Designing a minibinder for a Rhodobacterales NUDIX domain protein

The target is a NUDIX domain protein from Rhodobacterales, and the sequence used may be just one domain of it.

Target sequence: MEFSGAKLALFIGDDLLVVQRDDKAEIPYPGHWDLMGGGREGEEKPEDCALREAWEEVGLKIPEGDICWSRSYSRPRGLVWFFVTRQPPELVKQIKLGDEGQCWSLMAPEDYCGHELAVPHLAQRLQDYLDEAGTA

The binder is a helical protein of 91 residues. Starting sequence: SFEGMSPEELREEAERLRRMLDGIAEKFDADAVDYTERRLTEFLAKLEESPEDVSPEELRNLRSIVDYYSLRASGLSRAAARAIVRARRRQ

Predicted structure:
Amino acid sequence: MEFSGAKLALFIGDDLLVVQRDDKAEIPYPGHWDLMGGGREGEEKPEDCALREAWEEVGLKIPEGDICWSRSYSRPRGLVWFFVTRQPPELVKQIKLGDEGQCWSLMAPEDYCGHELAVPHLAQRLQDYLDEAGTA
Amino acid sequence: SFEGMSPEELREEAERLRRMLDGIAEKFDADAVDYTERRLTEFLAKLEESPEDVSPEELRNLRSIVDYYSLRASGLSRAAARAIVRARRRQ
């Protein structure tokens, strides 16, 4: 099954980098806290999709080798990927918000998973990672 | 404009939007498509059960989302598609 999109849970230090979507009724998930990522472009593989979106959205170049967790999820209309990377706290200085989204924030992962405005399927997938990592 | 449309006209427009989205869905992120399809389904269900409670503004918002994806599928840039959708919302 071909993949249609990829998301990246990008930790800077212990906190999750999140971007708030524009609060416009004419877009999906208005005003919600989103993660890096989006739809597949061209023939790119899933990792490249997530990392390209991180560059476009927040100006961060993340090496593929720094991805520490991955899982695919089947949706009615296609396969999507969820990736995790953990980066040093100093990376916060390099964030440059792109043209889309209102703002960025660093949020404790537990706060994201319980946040009223978290994108629900991303909160659930982040919880999957935390559950797996918490068994170490 | 959706003001003054009968429940039957609202249903027909929502079904048209659902068909448009279905025809382009594979080109876009499945989570975003699923969001929009779910809202269309909920709109249609509400229209069937309680037409007097249905918001024409909700259908206008759904049309904007579908229009954006349709324009992108036809080859327009993000900026061009957003500009056209915004202009259409202003009438």
């Amino acid at each position: 099954m071909e993949f249609s999109g990829a998301k990246l849970a990008l930790f800077i230090g212990d906190d999750l980098l999140v971007v708030q979507r524009d609060d416009k009724a004419e877009i999906p998930y208005p005003g919600h806290w989103d993660l890096m990522g989006g739809g597949r472009e061209g023939e790119e593989k899933p990792e490249d999709c997530a990392l390209r979106e991180a560059w476009e959205e927040v100006g961060l170049k993340i090496p593929e080798g720094d991805i520490c967790w991955s899982r695919s999820y089947s949706r009615p209309r296609g396969l999507v990927w969820f990736f995790v990377t953990r980066q040093p706290p100093e990376l916060v200085k390099q964030i440059k918000l792109g043209d889309e989204g209102q703002c960025w924030s660093l949020m404790a992962p537990e706060d994201y998973c319980g946040h009223e405005l978290a994108v629900p399927h991303l909160a659930q997938r982040l919880q999957d990672y935390l559950d797996e990592a918490g068994t170490a | 404009s959706f003001e003054g449309m009968s429940p039957e006209e609202l249903r027909e427009e929502a079904e048209r939007l659902r068909r448009m989205l279905d025809g382009i869905a594979e080109k876009f992120d499945a989570d975003a498509v699923d969001y929009t399809e779910r809202r269309l389904t909920e709109f249609l269900a509400k229209l069937e059960e309680s037409p007097e409670d249905v918001s024409p503004e909700e259908l206008r918002n759904l049309r904007s989302i579908v229009d954006y994806y349709s324009l992108r599928a036809s080859g327009l840039s993000r900026a061009a598609a957003r500009a056209i959708v915004r202009a259409r919302r202003r009438q």

The site on the target includes a loop from A25 to P30, a stretch from R75 to V80, the helical residues H121 and R125, and several glutamates, among them E41 and E100. Every structure and outcome here is a computer prediction, untested by experiment. Each step mutates the current lead, meaning the best binder so far, and is compared with it.

1. Q: What comes of T to I at position 36 together with R to K at position 78? A: The pair is predicted to improve binding, and both mutations enter the current lead. In helix 2, T36 only grazes target P28, and I36 makes no lasting contact. In helix 4, R78 forms a salt bridge with target E41 but lies near the positive target R52, whereas K78 pairs with target E100. Relief from that repulsion may help, though neither mutation is tested alone.

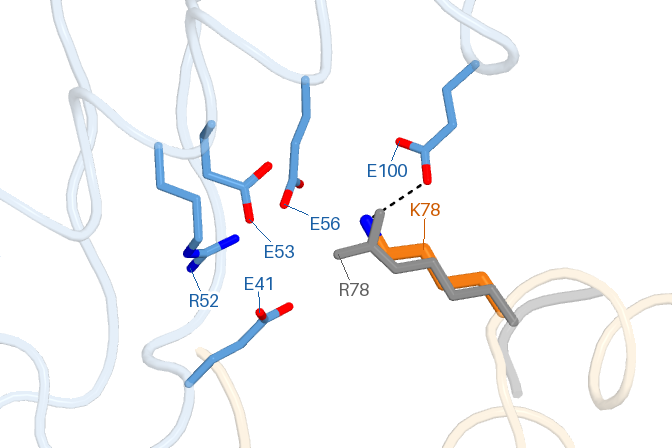
R to K at position 78 near target E41, R52, E53, E56 and E100, with the old side chain gray, the new one orange and target residues blue. Dashes in these pictures mark polar contacts in a single prediction; the text goes by what most predictions agree on, which may be fewer bonds.

2. Q: How does R to Y at position 38 fare? A: It is predicted to impair binding severely, so the lead keeps R38. This helix 2 arginine hydrogen-bonds to target Y29, while the tyrosine finds no stable partner. A new hydrogen bond from binder D31 to target H121 does not compensate. The long, flexible arginine probably reaches Y29 in a way a rigid ring cannot.

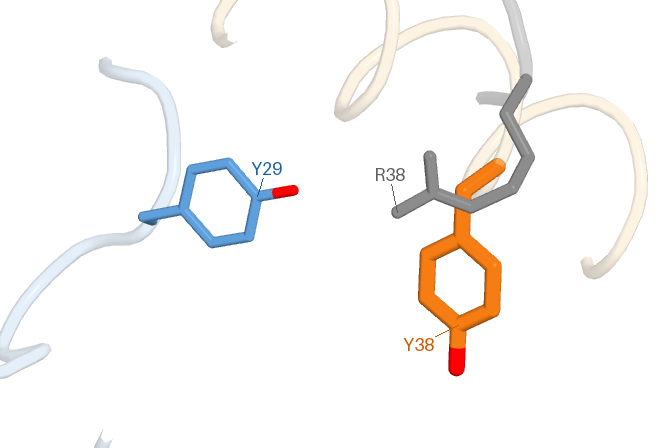
R to Y at position 38, beside target Y29.

3. Q: What does F to M at position 28 do? A: The variant is predicted to bind more weakly and is dropped. F28, in the loop before helix 2, brushes target S4, and methionine holds no contact. Binder A32 gains contact with target P28, but binder A30 loses its backbone hydrogen bond to target S4 and its packing with target R77 and G78. The ring may help hold the start of helix 2 in place.

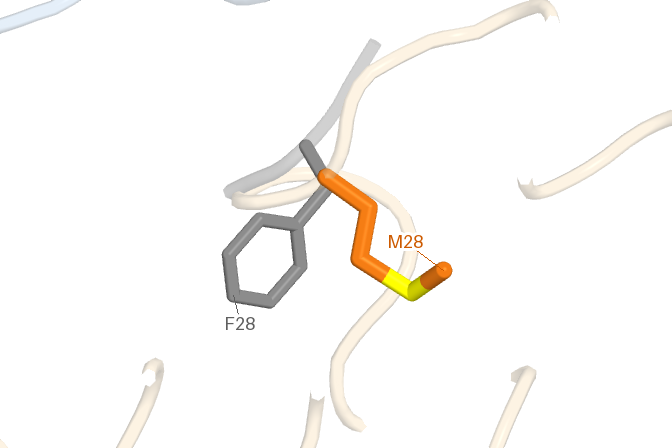
R-group close-up of F to M at position 28, with no target residue near enough to draw.

4. Q: What about R to N at position 82? A: Predicted binding is about the same, and the lead stays as it is. In helix 4, R82 rests against target E100 and forms a salt bridge with it, while the shorter, neutral asparagine just skims target K24. Binder R86 also ceases to sit near the like charge of K24. The two effects may cancel, or the bridge may contribute little.

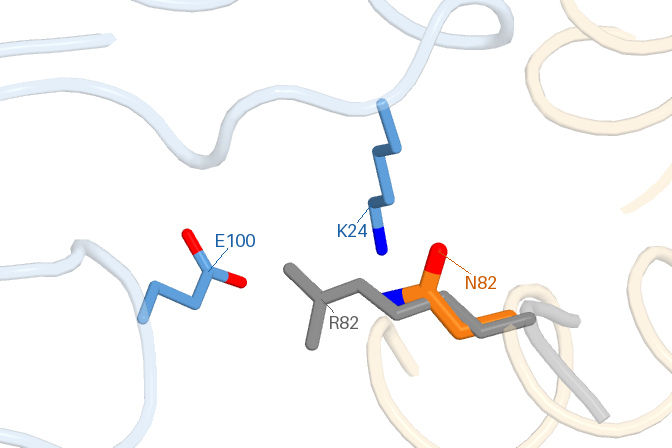
R to N at position 82, with target K24 and E100.

5. Q: What follows from D to M at position 31 with Y to L at position 35? A: Binding is predicted to be far weaker, and neither is kept. In helix 2, D31 forms salt bridges with target R75 and R125 and sits against target V80 and H121, while Y35 lies against target P28 and Y29. The variant cannot be placed reliably. Removing a negative charge from between arginines is a plausible cause, but so is losing the ring.

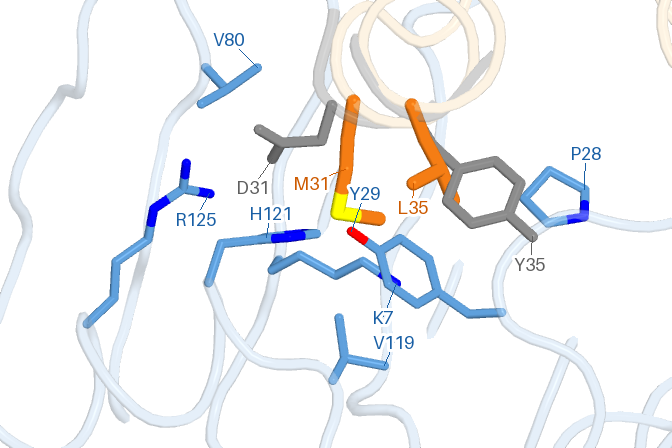
D to M at position 31 and Y to L at position 35, laid onto the earlier design's pose, with target P28, Y29, V80, H121 and R125.

6. Q: How does the binder respond to Y to V at position 35 and R to N at position 72? A: The pair is predicted to impair binding greatly and is set aside. No trustworthy arrangement of the complex emerges. Valine is much smaller than the tyrosine covering target P28 and Y29, and it favors helices less. R72, in helix 3, has only a marginal contact with target E41, so suspicion falls more on position 35, without proof.

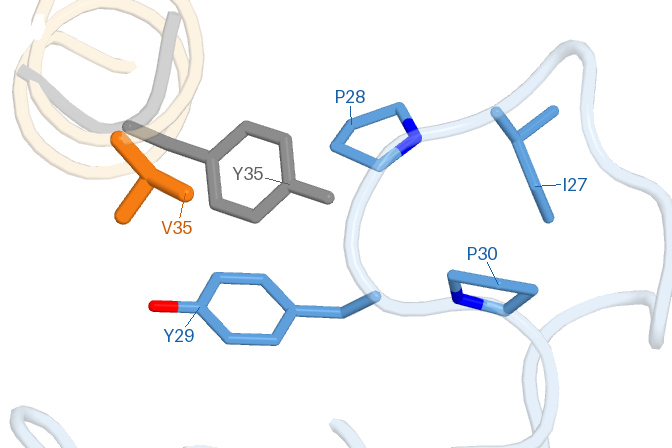
Y to V at position 35, by target I27, P28, Y29 and P30.

7. Q: What is the effect of E to L at position 37? A: This variant is predicted to bind much more weakly, so E37 stays. The helix 2 glutamate forms a salt bridge with target R77, and with leucine the binder's placement becomes uncertain. Leucine suits a helix but cannot balance an arginine's charge, which suggests that this charge pair helps anchor the binder.

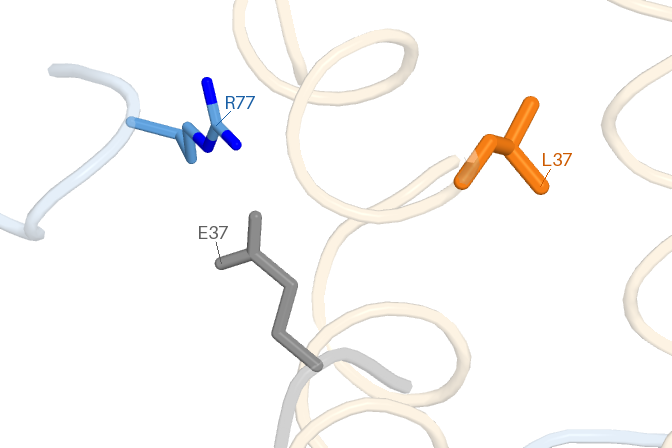
E to L at position 37, laid onto the earlier design's pose, next to target R77.

8. Q: What happens with V to F at position 33 and R to F at position 89? A: Together they are predicted to impair binding sharply, and both are discarded. V33 in helix 2 nestles against target R77, and R89 in helix 4 against target E26. The variant has no dependable pose. One ring may crowd R77 while the other removes a positive charge from beside a glutamate, but their shares cannot be separated.

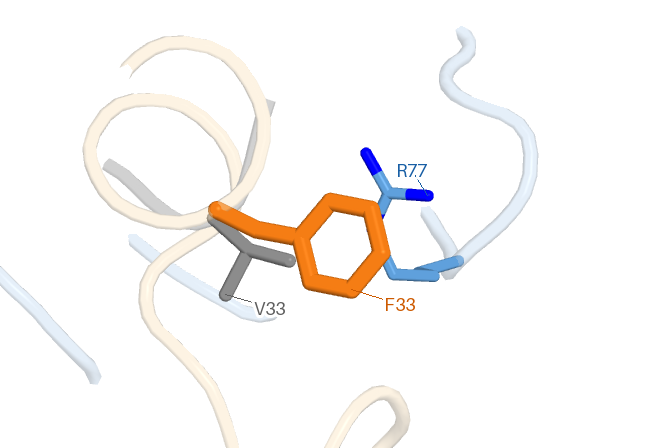
V to F at position 33, next to target R77.

9. Q: Where do A to S at position 30 and R to F at position 82 take the design? A: It is predicted to bind far more weakly, and the lead is unchanged. A30, at the start of helix 2, fits against target R75, R77 and G78, and its backbone hydrogen-bonds to target S4. The variant's position is unresolved. Since step 4 gives up the R82 bridge to target E100 at little cost, a polar serine in this snug spot is a suspect, though the bulky F82 could also be responsible.

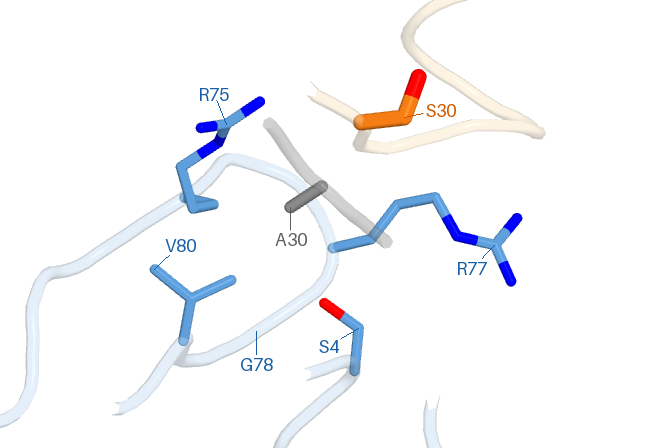
A to S at position 30, among target S4, R75, R77, G78 and V80.

10. Q: And E to Q at position 37 with R to K at position 38? A: These are predicted to impair binding, so neither is carried forward. Q37 makes only faint contact with target R77, where glutamate forms a salt bridge, and K38 does not keep the hydrogen bond to target Y29. Binder A30 and V33 also lose touch with R77. Similar shape or charge seems insufficient here, although either mutation could account for the loss.

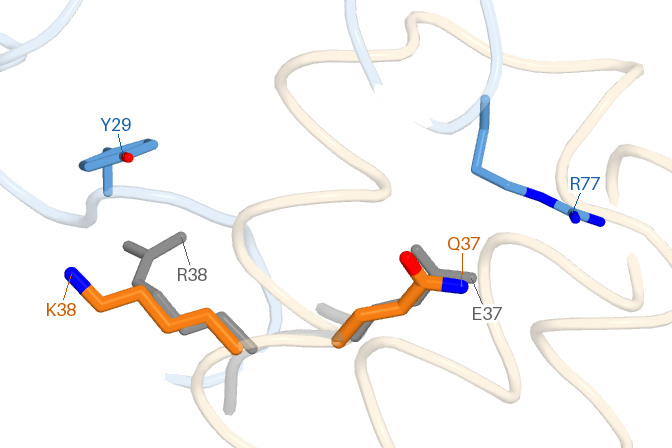
E to Q at position 37 and R to K at position 38, with target Y29 and R77.

11. Q: What results from A to L at position 30 plus D to Q at position 31? A: The design is predicted to bind much more weakly and is not kept. L30 touches target S4, R75 and V80 but lacks the backbone hydrogen bond to S4. Q31 meets target Y29, V119 and H121 and hydrogen-bonds to target D34 and H121, yet the salt bridges to target R75 and R125 are gone. Binder R38 also releases target Y29. The new neutral contacts apparently cannot replace the old network.

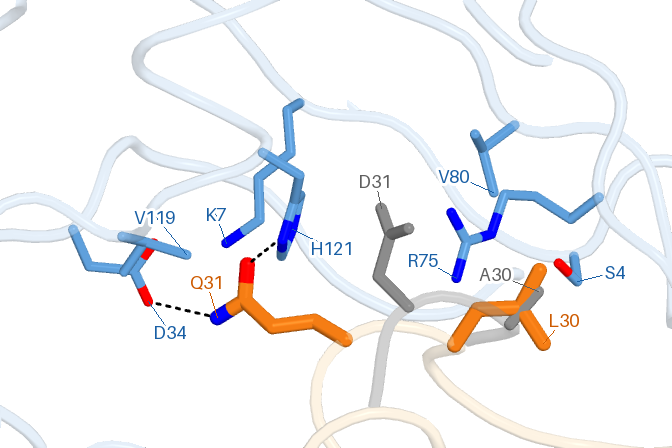
A to L at position 30 and D to Q at position 31, with target S4, D34, R75, V80, V119 and H121.

12. Q: How do D to Y at position 29 and Y to M at position 35 turn out? A: They are predicted to impair binding heavily, and the lead takes neither. The binder's loop residue D29 lightly touches target S4, G5, G39 and V80, while its replacement presses against target G5, K7, G38, G39 and V80. M35 keeps target Y29 but loses target P28, which binder I36 now meets. Binder A30 loses target G78. The large new ring may displace helix 2, or methionine may be a poor substitute at 35.

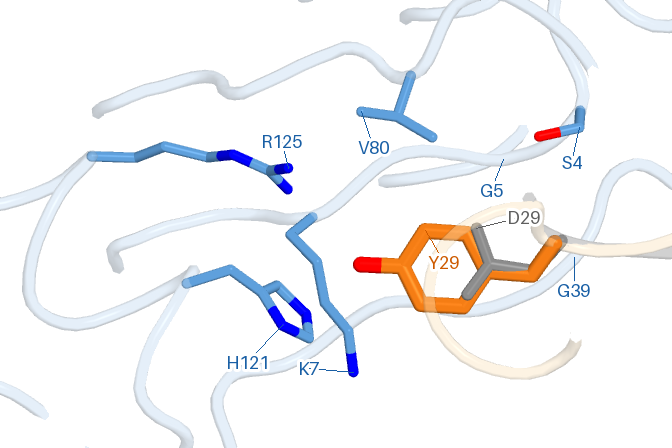
D to Y at position 29, with target S4, G5, K7, G39 and V80.

13. Q: What of D to E at position 31 alongside R to Y at position 72? A: Much weaker binding is predicted, so both are left behind. The complex cannot be modelled with confidence. Glutamate retains the charge that pairs with target R75 and R125, but its extra length may not fit beside target V80 and H121. A tyrosine in place of the arginine near target E41 could also do the damage.

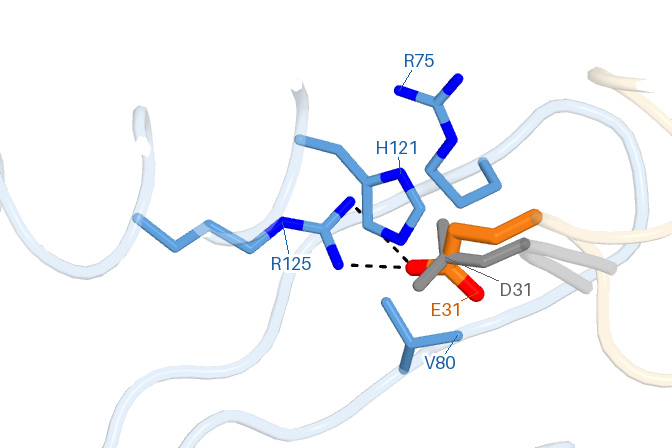
D to E at position 31, among target R75, V80, H121 and R125.

14. Q: What do A to Y at position 30 and Y to F at position 35 bring? A: The variant is predicted to bind far more weakly and is rejected. Its placement on the target is unreliable. Phenylalanine keeps the ring that meets target P28 and Y29, lacking only the hydroxyl. Forcing tyrosine into the alanine's space by target R75, R77 and G78 looks more disruptive, though this step does not isolate it.

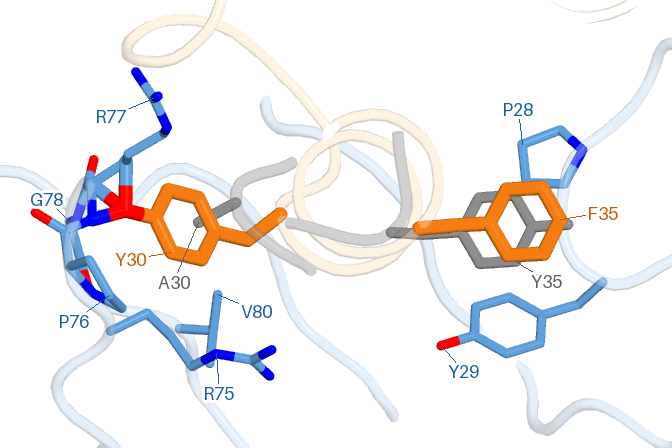
A to Y at position 30 and Y to F at position 35, with target P28, Y29, R75, R77 and G78.

15. Q: What does F to Y at position 28 do? A: It is predicted to improve binding and joins I36 and K78 in the current lead. Where phenylalanine brushes target S4, tyrosine settles against target G39 and R40. Binder A25 gains a backbone hydrogen bond to target S4, and binder D29 now rests on target G39. Binder A30 and V33 lose contact with target R77, as does binder S64 with target E26. A ring with a polar tip seems to seat this loop better than phenylalanine or methionine.

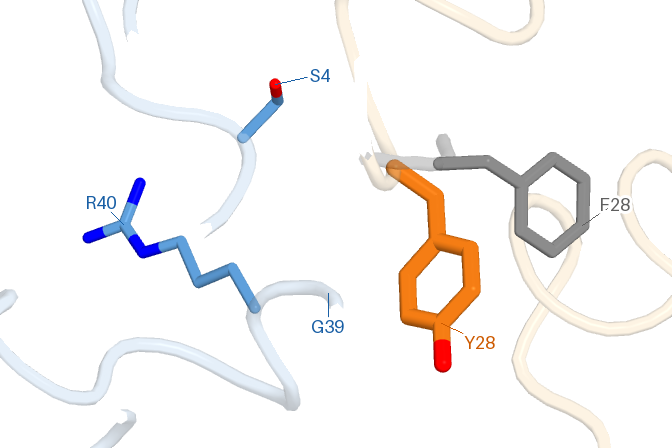
F to Y at position 28, with target S4, G39 and R40.

16. Q: How does Y to I at position 35 fare? A: This mutation is predicted to impair binding, so Y35 remains. Isoleucine still meets target P28 and Y29 and adds target H121. Binder D34 and I36 gain packing with target R75 and P28 respectively, and binder R39 hydrogen-bonds to the backbone of target I27. These contacts do not explain the loss. Perhaps tyrosine's particular shape fits the proline and aromatic ring better.

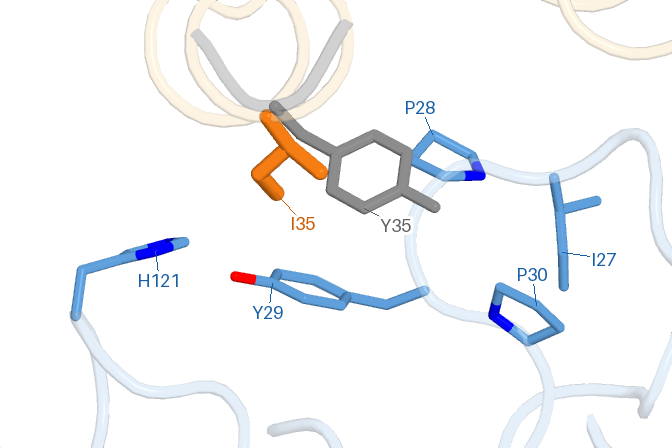
Y to I at position 35, with target I27, P28, Y29, P30 and H121.

17. Q: What comes of D to E at position 22 together with A to G at position 30? A: The design is predicted to bind more weakly, and neither is adopted. In helix 1, D22 forms a salt bridge with target R77, which the longer E22 merely grazes. G30 has only slight contact with target R75, losing the alanine's packing with target G78 and the backbone hydrogen bond to target S4. Glycine's flexibility may loosen helix 2, but either loss could matter.

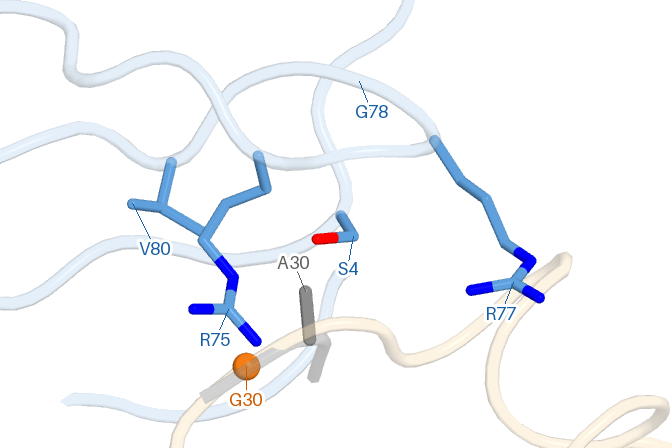
A to G at position 30, with target S4, R75, R77, G78 and V80.

The best design overall is the lead from step 15, carrying F to Y at position 28, T to I at position 36 and R to K at position 78. It is predicted to bind far more tightly than the starting design, and its interface is modelled with confidence.

Final sequence: SFEGMSPEELREEAERLRRMLDGIAEKYDADAVDYIERRLTEFLAKLEESPEDVSPEELRNLRSIVDYYSLRASGLSKAAARAIVRARRRQ

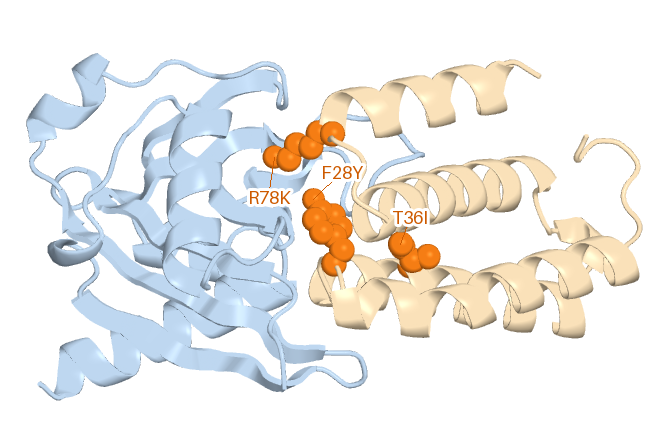
The whole final complex, with the target pale blue, the binder pale orange and side chains that differ from the start as orange spheres.

What does this target want from a binder? The predictions favor an interface carried by helix 2 and the loop before it. Acidic binder residues meet the target's arginines: D31 pairs with R75 and R125, D34 with R75, and D22 and E37 with R77. The clearest support from single mutations is for glutamate at 37, arginine at 38 to hydrogen-bond to target Y29, tyrosine at 35 against target P28 and Y29, and tyrosine at 28 against target G39 and R40. A small alanine at 30 and a short aspartate at 31 also appear preferred, although their replacements all come paired with other mutations.

Positive residues on helices 3 and 4 face the target's glutamates, with seemingly more latitude. Position 82 tolerates asparagine, and in the final model K78 pairs with target E53 and E56, close to R52 again, so its partner is not fixed.

The predictions argue against removing the charge at 37, replacing the rings at 28 or 35 with aliphatic side chains, and putting tyrosine at 38. More tentatively, they disfavor bulk at 29, 30 and 33, and any mutation that gains contacts while giving up the salt bridges to the target's arginines.